# A nanobody at the surface of ribonuclease H

The target was ribonuclease H from Bacteroidales, possibly a single domain of it: MAKDKKYYVIFKGHNPGVYDDWGDARDQVEGYPNPVYKGYGSAAEAAEAYRRYSKKEDAGDLGRFLAGASSRALPKPGQPDYMTNPEVDLDAWAVDASCLGNPGKMEYQGVELMTGRTLFRIGPFEDATNNIGEFLAIVHAMALMTKEGRFHNIYSDSVSGMAWVRNGKIKTQLKTTPRNGKVFELMARAVTWLHTHQFPCKVLKWQTDRWGEIPADFGRK

The starting binder was a 123-residue nanobody: QVQLVESGGGLVQAGGSLRLSCAASESILSFVIMGWFRQAPGPEREFVATIQIVNGKIYYRNSVKGRFTISRDNAKNTVYLQMNNMKPEDTAVYYCAARLRTPSSKSSYYFYWGQGTQVTVSS

Structure prediction before any mutation:
């Protein structure tokens, strides 16, 4: 049926998220048991509706299990799809950070490679650096795995972050400011965690030149 | 439009076996990955076993490794889950899932899910 709606939100379906084409949205609900979706007149309304639904729903729903896939950086046309590459361990997590400025506004996240689901997203923090975010992302994943009693390899594309984890220490020239006390707290806790725990899996380098952008990439623009 | 139909669920006593089947409406050679997930009352949904279709690489959840075997029959467009030595904690709704390879003219990809089949393991 043709309607004067320009945006479609899939709350429960094959790939939850916000769509600007009915054909693509329809593909997400056909064949899915008990789908939940709705059309909206604006992108802002659609984005807000999806945010509110995801915040309120039980994480046990299958559609909600995949909700993070819509925030995943998708391969651009002509770029490799990492799920087709046998070198990639799909049972691993991938982590990444974003920092707008140096120092600047920083956040970090982790995704499950098997599904593209977002596992954590932490921040934003003021007056931080990208390398600090990359380091914190790796250690956060390790600590979360340990807390949950599950263990996976971790991919990072950060040479510095991986080196700091391997060495159990941070090499930064970042100065304290009135706004970044929490970042220094997290850095200290992460270093302490590394010295008081053994992680049974590996931290592996994401091969961006062959596999495309790391799936935990923030896709900022 | 891809459809996945699960069968083979039911009631089994602890230590018993069940075999799940997932028939696809099109060739499974067009999928990137296919396999099984489950949802128990209370805990979050979890993957159980998956197979990368192109290269045959298989992944198992640690708690089922050695007890469950995923396999495929390309001629029948079907993926199987053989579940042996079943335990009460295996009780769940089991879902078949697959990811279709995205056409190069689109920047998106699709996972498809079946309706689920109940598996109950009594003590």
């Amino acid at each position: 049926m043709a309607k004067d709606k320009k945006y479609y939100v899939i709350f429960k379906g094959h790939n939850p998220g916000v769509y600007d084409d009915w054909g693509d949205a329809r593909d997400q609900v056909e064949g899915y048991p008990n789908p939940v979706y709705k059309g909206y007149g604006s992108a802002a309304e659609a984005a807000e509706a999806y945010r509110r639904y995801s915040k309120k729903e039980d994480a046990g729903d299958l559609g909600r299990f995949l909700a993070g896939a819509s925030s995943r950086a998708l391969p651009k046309p002509g770029q490799p799809d990492y799920m087709t590459n046998p070198e990639v361990d799909l049972d691993a997590w991938a982590v990444d950070a974003s920092c707008l400025g140096n120092p600047g506004k920083m956040e970090y996240q982790g995704v499950e490679l098997m599904t593209g689901r977002t596992l954590f997203r932490i921040g934003p923090f003021e007056d931080a650096t990208n390398n600090i975010g990359e380091f914190l992302a790796i250690v956060h994943a390790m600590a979360l795995m340990t807390k949950e009693g599950r263990f996976h390899n971790i991919y990072s594309d950060s040479v510095s972050g991986m080196a700091w984890v391997r060495n159990g220490k941070i090499k930064t020239q970042l100065k304290t400011t009135p706004r970044n006390g929490k970042v220094f707290e997290l850095m200290a806790r992460a270093v302490t965690w590394l010295h008081t725990h053994q992680f049974p899996c590996k931290v592996l380098k994401w091969q961006t030149d062959r596999w495309g952008e790391i799936p935990a990439d923030f896709g900022r623009k | 439009q891809v459809q996945l139909v699960e069968s083979g669920g039911g009631l089994v006593q602890a230590g018993g076996s069940l075999r799940l089947s997932c028939a696809a409406s099109e060739s499974i050679l067009s999928f990137v990955i296919m396999g099984w997930f489950r949802q128990a009352p209370g805990p979050e949904r979890e993957f159980v076993a998956t197979i990368q279709i192109v290269n045959g690489k298989i992944y198992y959840r640690n708690s089922v490794k050695g007890r469950f075997t995923i396999s495929r029959d390309n001629a029948k467009n079907t993926v199987y889950l053989q579940m042996n030595n079943m335990k009460p904690e295996d009780t769940a709704v089991y879902y078949c899932a697959a990811r279709l390879r995205t056409p190069s003219s689109k920047s998106s990809y699709y996972f498809y899910w079946g309706q689920g089949t109940q598996v109950t393991v009594s003590s």

Numbering runs sequentially along each chain, without an antibody scheme. All structures and binding effects were computed, not measured, and may be mistaken.

The site consisted largely of loops. The binder's CDR1 and CDR2 lay against the target stretch from M83 to D91 and against target M114, while CDR3 reached target H14, N15, D24, L74 and D81. Each variant was made from, and compared with, the best design so far, called the template. Residues belong to the binder unless marked as the target's.

## CDR3 and the CDR2 turn

The first variant was R99N/R101H. R99 had formed a salt bridge with target D81 and rested on target M83, whereas R101 had no consistent partner. The pair was predicted to diminish binding greatly, and no reliable binding position emerged. Losing the salt bridge was a plausible cause, although neither substitution was tested alone.

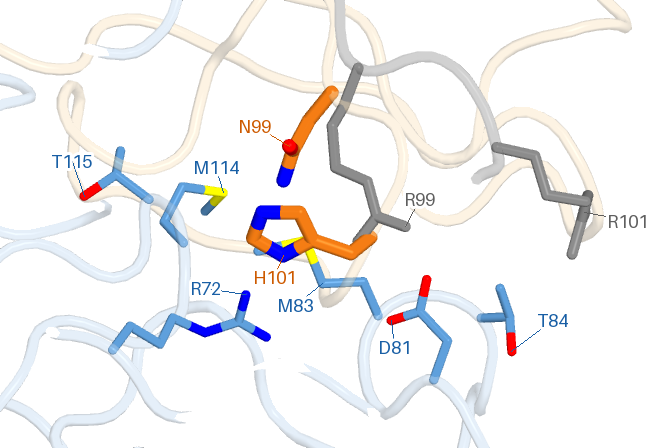
R99N/R101H overlaid on the template's pose near target D81 and M83, with old side chains gray, new ones orange and target residues blue. Here and below, any dashes link polar atoms that lie close in one sampled model; the text goes by what most predictions agree on, which may be fewer bonds.

N55D/Y112F changed an asparagine lying against target P86 and a tyrosine lying against target H14. Predicted binding diminished sharply. The complex could not be modelled with confidence, leaving both the added charge and the missing hydroxyl as suspects.

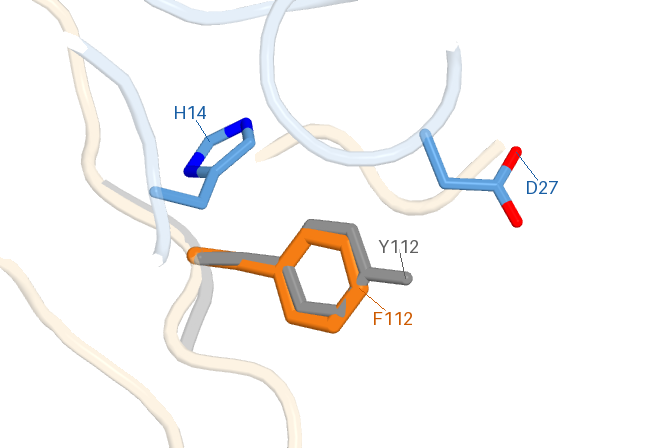
Y112F overlaid on the template's pose, beside target H14 and D27.

K106R replaced a lysine that only grazed target D24. It was predicted to boost binding and became the template. The arginine also only grazed that residue, but the binder shifted, bringing Q1 against target G31, E44 against target R117 and S107 against target D27. The benefit may have come from this resettling, since the arginine's own contacts did not explain it.

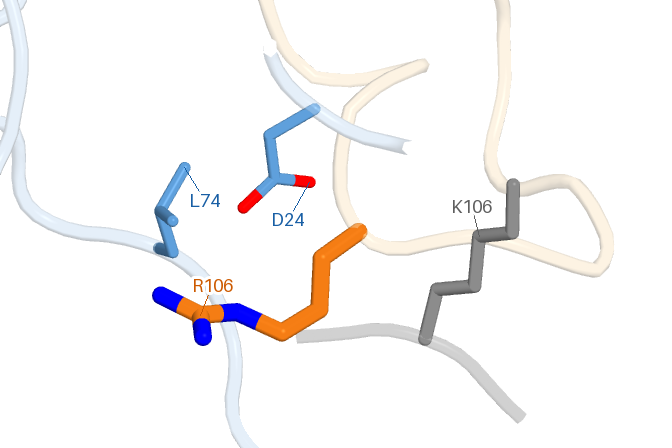
K106R with target D24 and L74.

## The CDR loops at target M83 to D91 and N15

In Q52R/S107E, the original glutamine had hydrogen-bonded to the backbone of target M83 and leaned on target L90, and the serine had touched target D27. The variant was predicted to diminish binding. In a shifted pose, R52 bonded to the backbone of target N85, P86 and V88, and E107 formed a salt bridge with target K56. However, K57 and Y59 lost their backbone bonds to target P86 and V88, respectively. The rearrangement may have cost more than it gained.

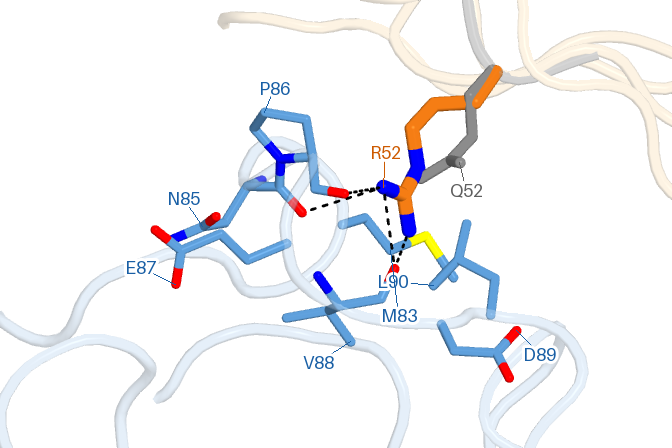
Q52R beside target N85, P86 and V88, with the template overlaid on the new pose.

V32A/Y110Q altered a valine seated on target M83 and T84 and a tyrosine touching target N15, Q28 and R72. Binding was predicted to diminish greatly. A32 only brushed the target, Q110 found no stable partner, and F111 lost its backbone bond to target N15. Both smaller side chains probably gave up useful packing.

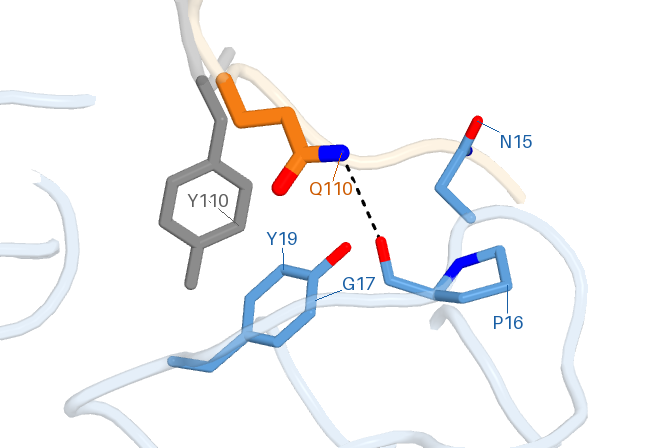
Y110Q near target N15 and Y19, with the template overlaid on the new pose.

N55D was next made alone, at an asparagine that lightly touched target T84 and P86. It strongly diminished predicted binding and left no dependable pose. In this template, a negative charge seemed poorly tolerated beside the target loop, perhaps because of nearby backbone carbonyls and acidic side chains.

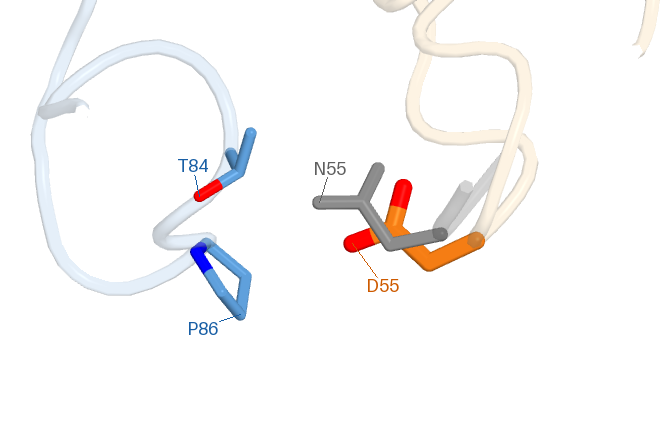
N55D overlaid on the template's pose, beside target T84 and P86.

N55D/S107E combined that substitution beside target P86 with replacement of the serine on target D27. Again, modelled binding diminished steeply. The binder could not be placed reliably, so the glutamate offered no rescue.

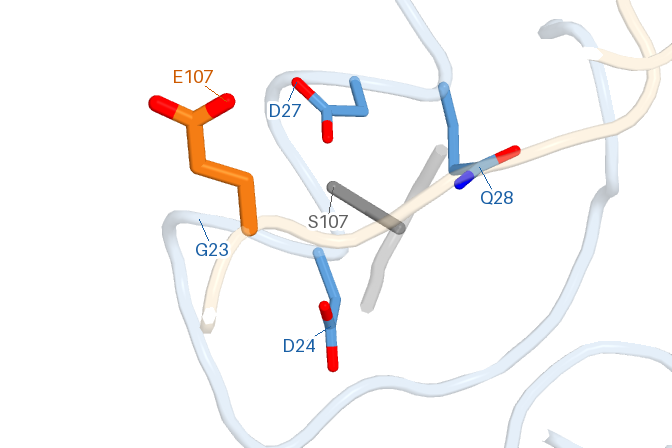
S107E overlaid on the template's pose, near target D24 and D27.

N55Q/Y59V lengthened the same asparagine and replaced a tyrosine that bonded to the backbone of target V88 and L90 while lying against target L90, D91 and M114. The prediction was for greatly diminished binding, with an uncertain pose. Valine lacks tyrosine's reach and hydroxyl, a likely cost, though Q55 could also have contributed.

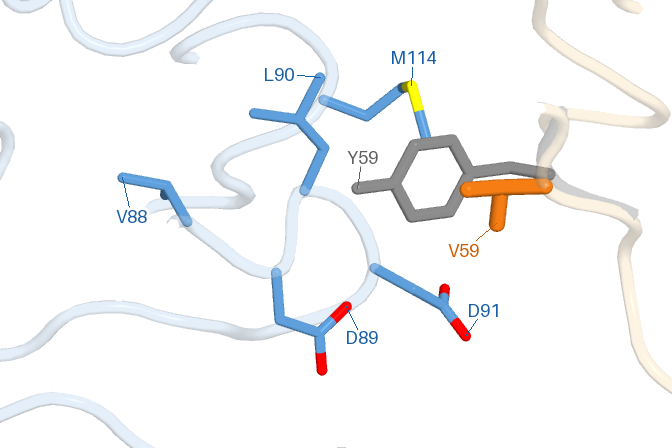
Y59V overlaid on the template's pose, near target V88, L90, D91 and M114.

## CDR3 aromatics and the CDR1 and CDR2 contacts

Y112I exchanged the ring resting on target H14 for a branched aliphatic side chain. This was predicted to diminish binding. I112 made no lasting contact, and the binder shifted, losing the contacts that had arrived with K106R. A flat ring probably suited the histidine better, although the earlier Y112F, made alongside N55D, could not confirm this.

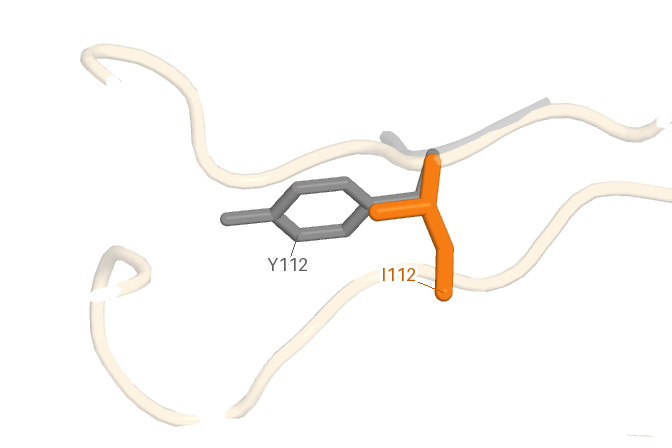
Y112I with the template overlaid on the new pose and no target residue close enough to draw.

K57R/S108Q changed a lysine bonded to the backbone of target P86 and a serine with no regular contact. Expected binding diminished greatly, and no convincing pose was found. Arginine's broader tip may have fitted the lysine's place poorly, but the effect of Q108 could not be separated.

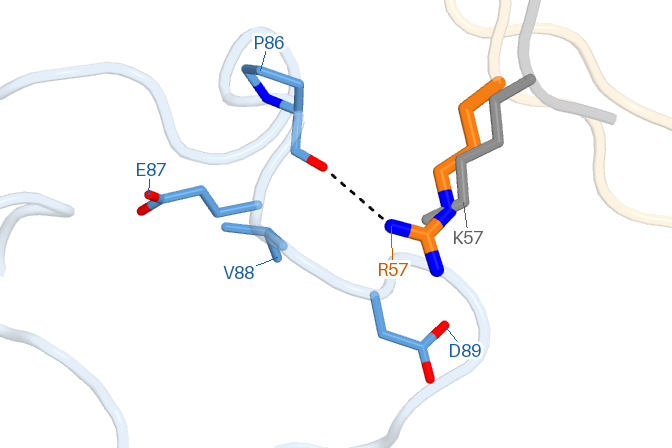
K57R beside target P86 through D89.

V32A/S107P trimmed the valine on target M83 and T84 and put proline in place of the serine on target D27. The pair was predicted to diminish binding severely. With no trustworthy pose to inspect, lost CDR1 packing and a constrained CDR3 backbone were both possible explanations.

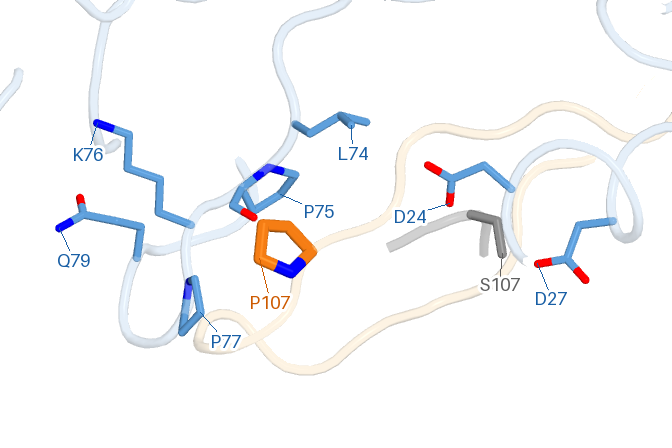
S107P overlaid on the template's pose, near target D24, D27 and L74.

V32L/Y110P enlarged that valine instead and replaced the tyrosine touching target N15, Q28 and R72. Predicted binding was much diminished, and the pose was unresolved. Leucine may have crowded its site, while proline removed both an aromatic ring and a backbone hydrogen-bond donor.

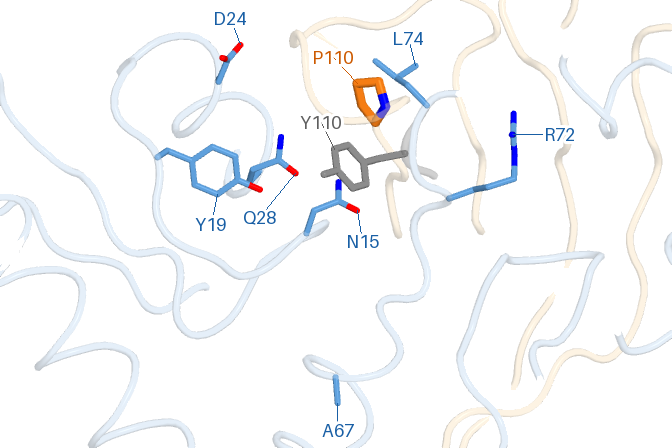
Y110P with target N15, Q28 and R72.

Y59L/F111T replaced the tyrosine bonded to target V88 and L90, along with a phenylalanine that rested on target T115 and made a backbone bond to target N15. Computed binding diminished greatly, with no secure placement of the binder. Both variants lacking Y59 had thus fared badly, suggesting a need for its ring and hydroxyl, though each carried a second substitution.

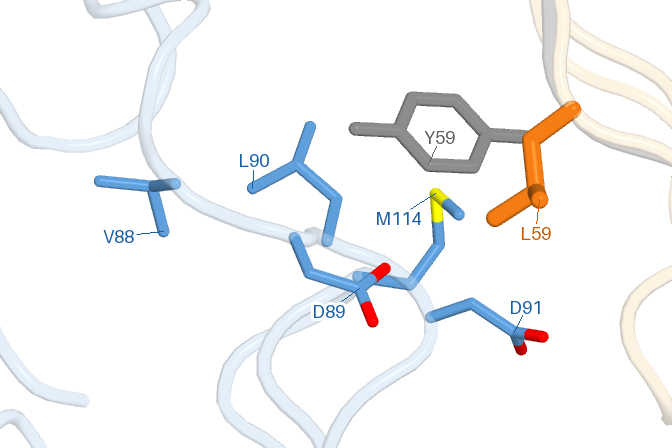
Y59L overlaid on the template's pose, near target V88, L90 and M114.

S104R put a long, charged side chain where serine had no persistent target contact. Predicted binding was essentially unchanged, and the template was kept. R104 likewise found no partner, while S107 gained a backbone bond to target D24 and Q1 left target G31. The position probably faced solvent.

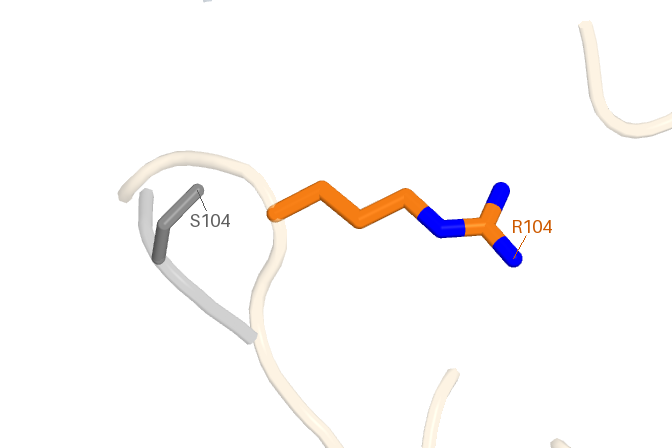
S104R, with no target residue close enough to draw.

Y110R changed only the tyrosine against target N15, Q28 and R72. It was predicted to diminish binding. The arginine merely skimmed target N15 and L74, and F111 lost its backbone bond to target N15 as the pose moved. Together with the glutamine and proline variants, this suggested that the site preferred a broad aromatic surface.

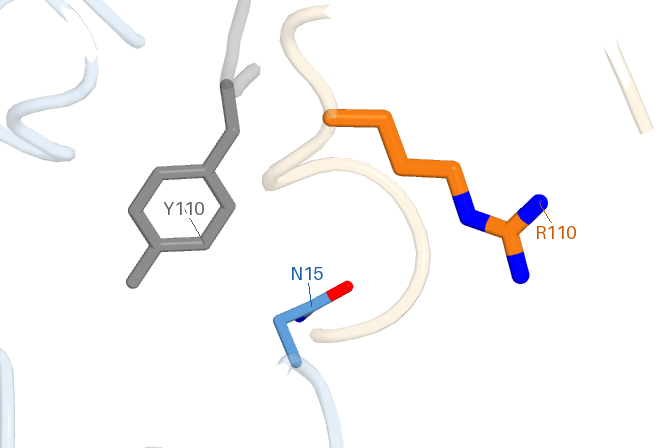
Y110R beside target N15, with the template overlaid on the new pose.

## CDR2 around target P86

Q52R/N55D replaced the glutamine bonded to the backbone of target M83 and the asparagine grazing target T84 and P86. The pair was predicted to boost binding and became the template. R52 hydrogen-bonded to the backbone of target N85, P86 and V88 and lay against target P86 and L90, while D55 settled on target P86. The shifted binder gained contacts, including V54 with target T84, and lost others, including the K57 bond to target P86.

N55D alone had been very unfavorable on the same template, so adding R52 reversed its predicted effect. Arginine can donate hydrogen bonds to several carbonyls at once, and its charge may also have offset the aspartate's. Q52R was never tested alone, so its poorer showing with S107E could have reflected either that glutamate or the absence of D55.

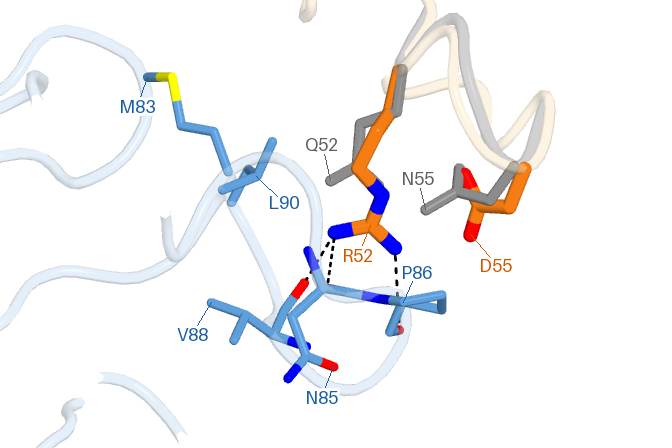
Q52R/N55D near target N85, P86, V88 and L90, with the previous template overlaid on the new pose.

D55L/S108T changed the aspartate on target P86 and a serine just touching target N15. Binding was predicted to diminish greatly. L55 still met target P86 and T108 had no stable contact, but the binder adopted a different pose. Touching the proline was apparently not enough, and the lost charge balance with R52 may have mattered, though T108 could not be excluded.

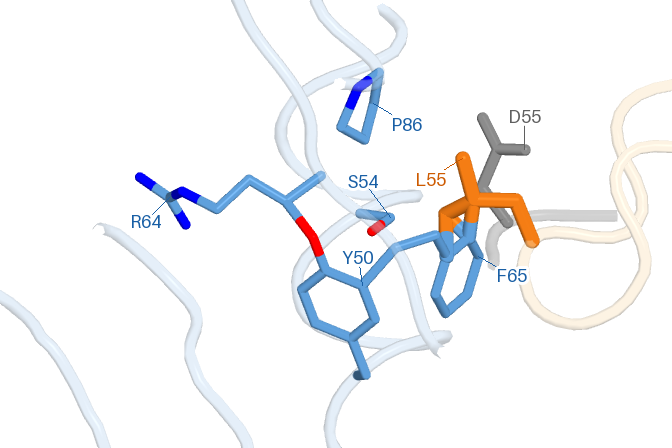
D55L near target R64, F65 and P86, with the template overlaid on the new pose.

## The whole interface

The best design carried Q52R/N55D/K106R: QVQLVESGGGLVQAGGSLRLSCAASESILSFVIMGWFRQAPGPEREFVATIRIVDGKIYYRNSVKGRFTISRDNAKNTVYLQMNNMKPEDTAVYYCAARLRTPSSRSSYYFYWGQGTQVTVSS

Together these substitutions were predicted to boost binding greatly over the start, and the interface was modelled with confidence. In this complex, R106 formed a salt bridge with target D27, as did E44 with target R117.

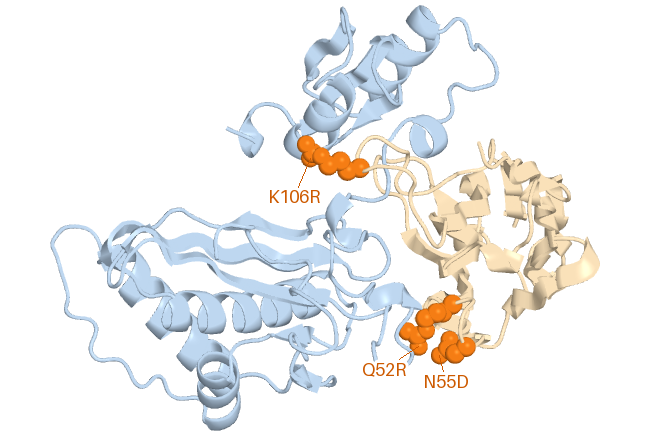
The final complex, with the target pale blue, the binder pale orange and the Q52R/N55D/K106R side chains as orange spheres.

The predictions favored a binder that gripped the backbone of target N85 to L90 with long hydrogen-bond donors, R52 and Y59, with D55 accompanying the arginine. Around these, V32, I33, F37, F47 and T50 supplied largely nonpolar packing over target M83, T84, M114 and T115. In CDR3, the favored side chains were arginines at 99 and 106, facing target D81 and D27, and tyrosines at 110 and 112, although Y112 had no clear contact in the final complex.

The predictions argued against D55 without R52, and against removing the rings at 110 or 112. Less certainly, because the substitutions came in pairs, they disfavored resizing V32, replacing K57, Y59, R99 or F111, and introducing proline at 107 or 110 or glutamate at 107.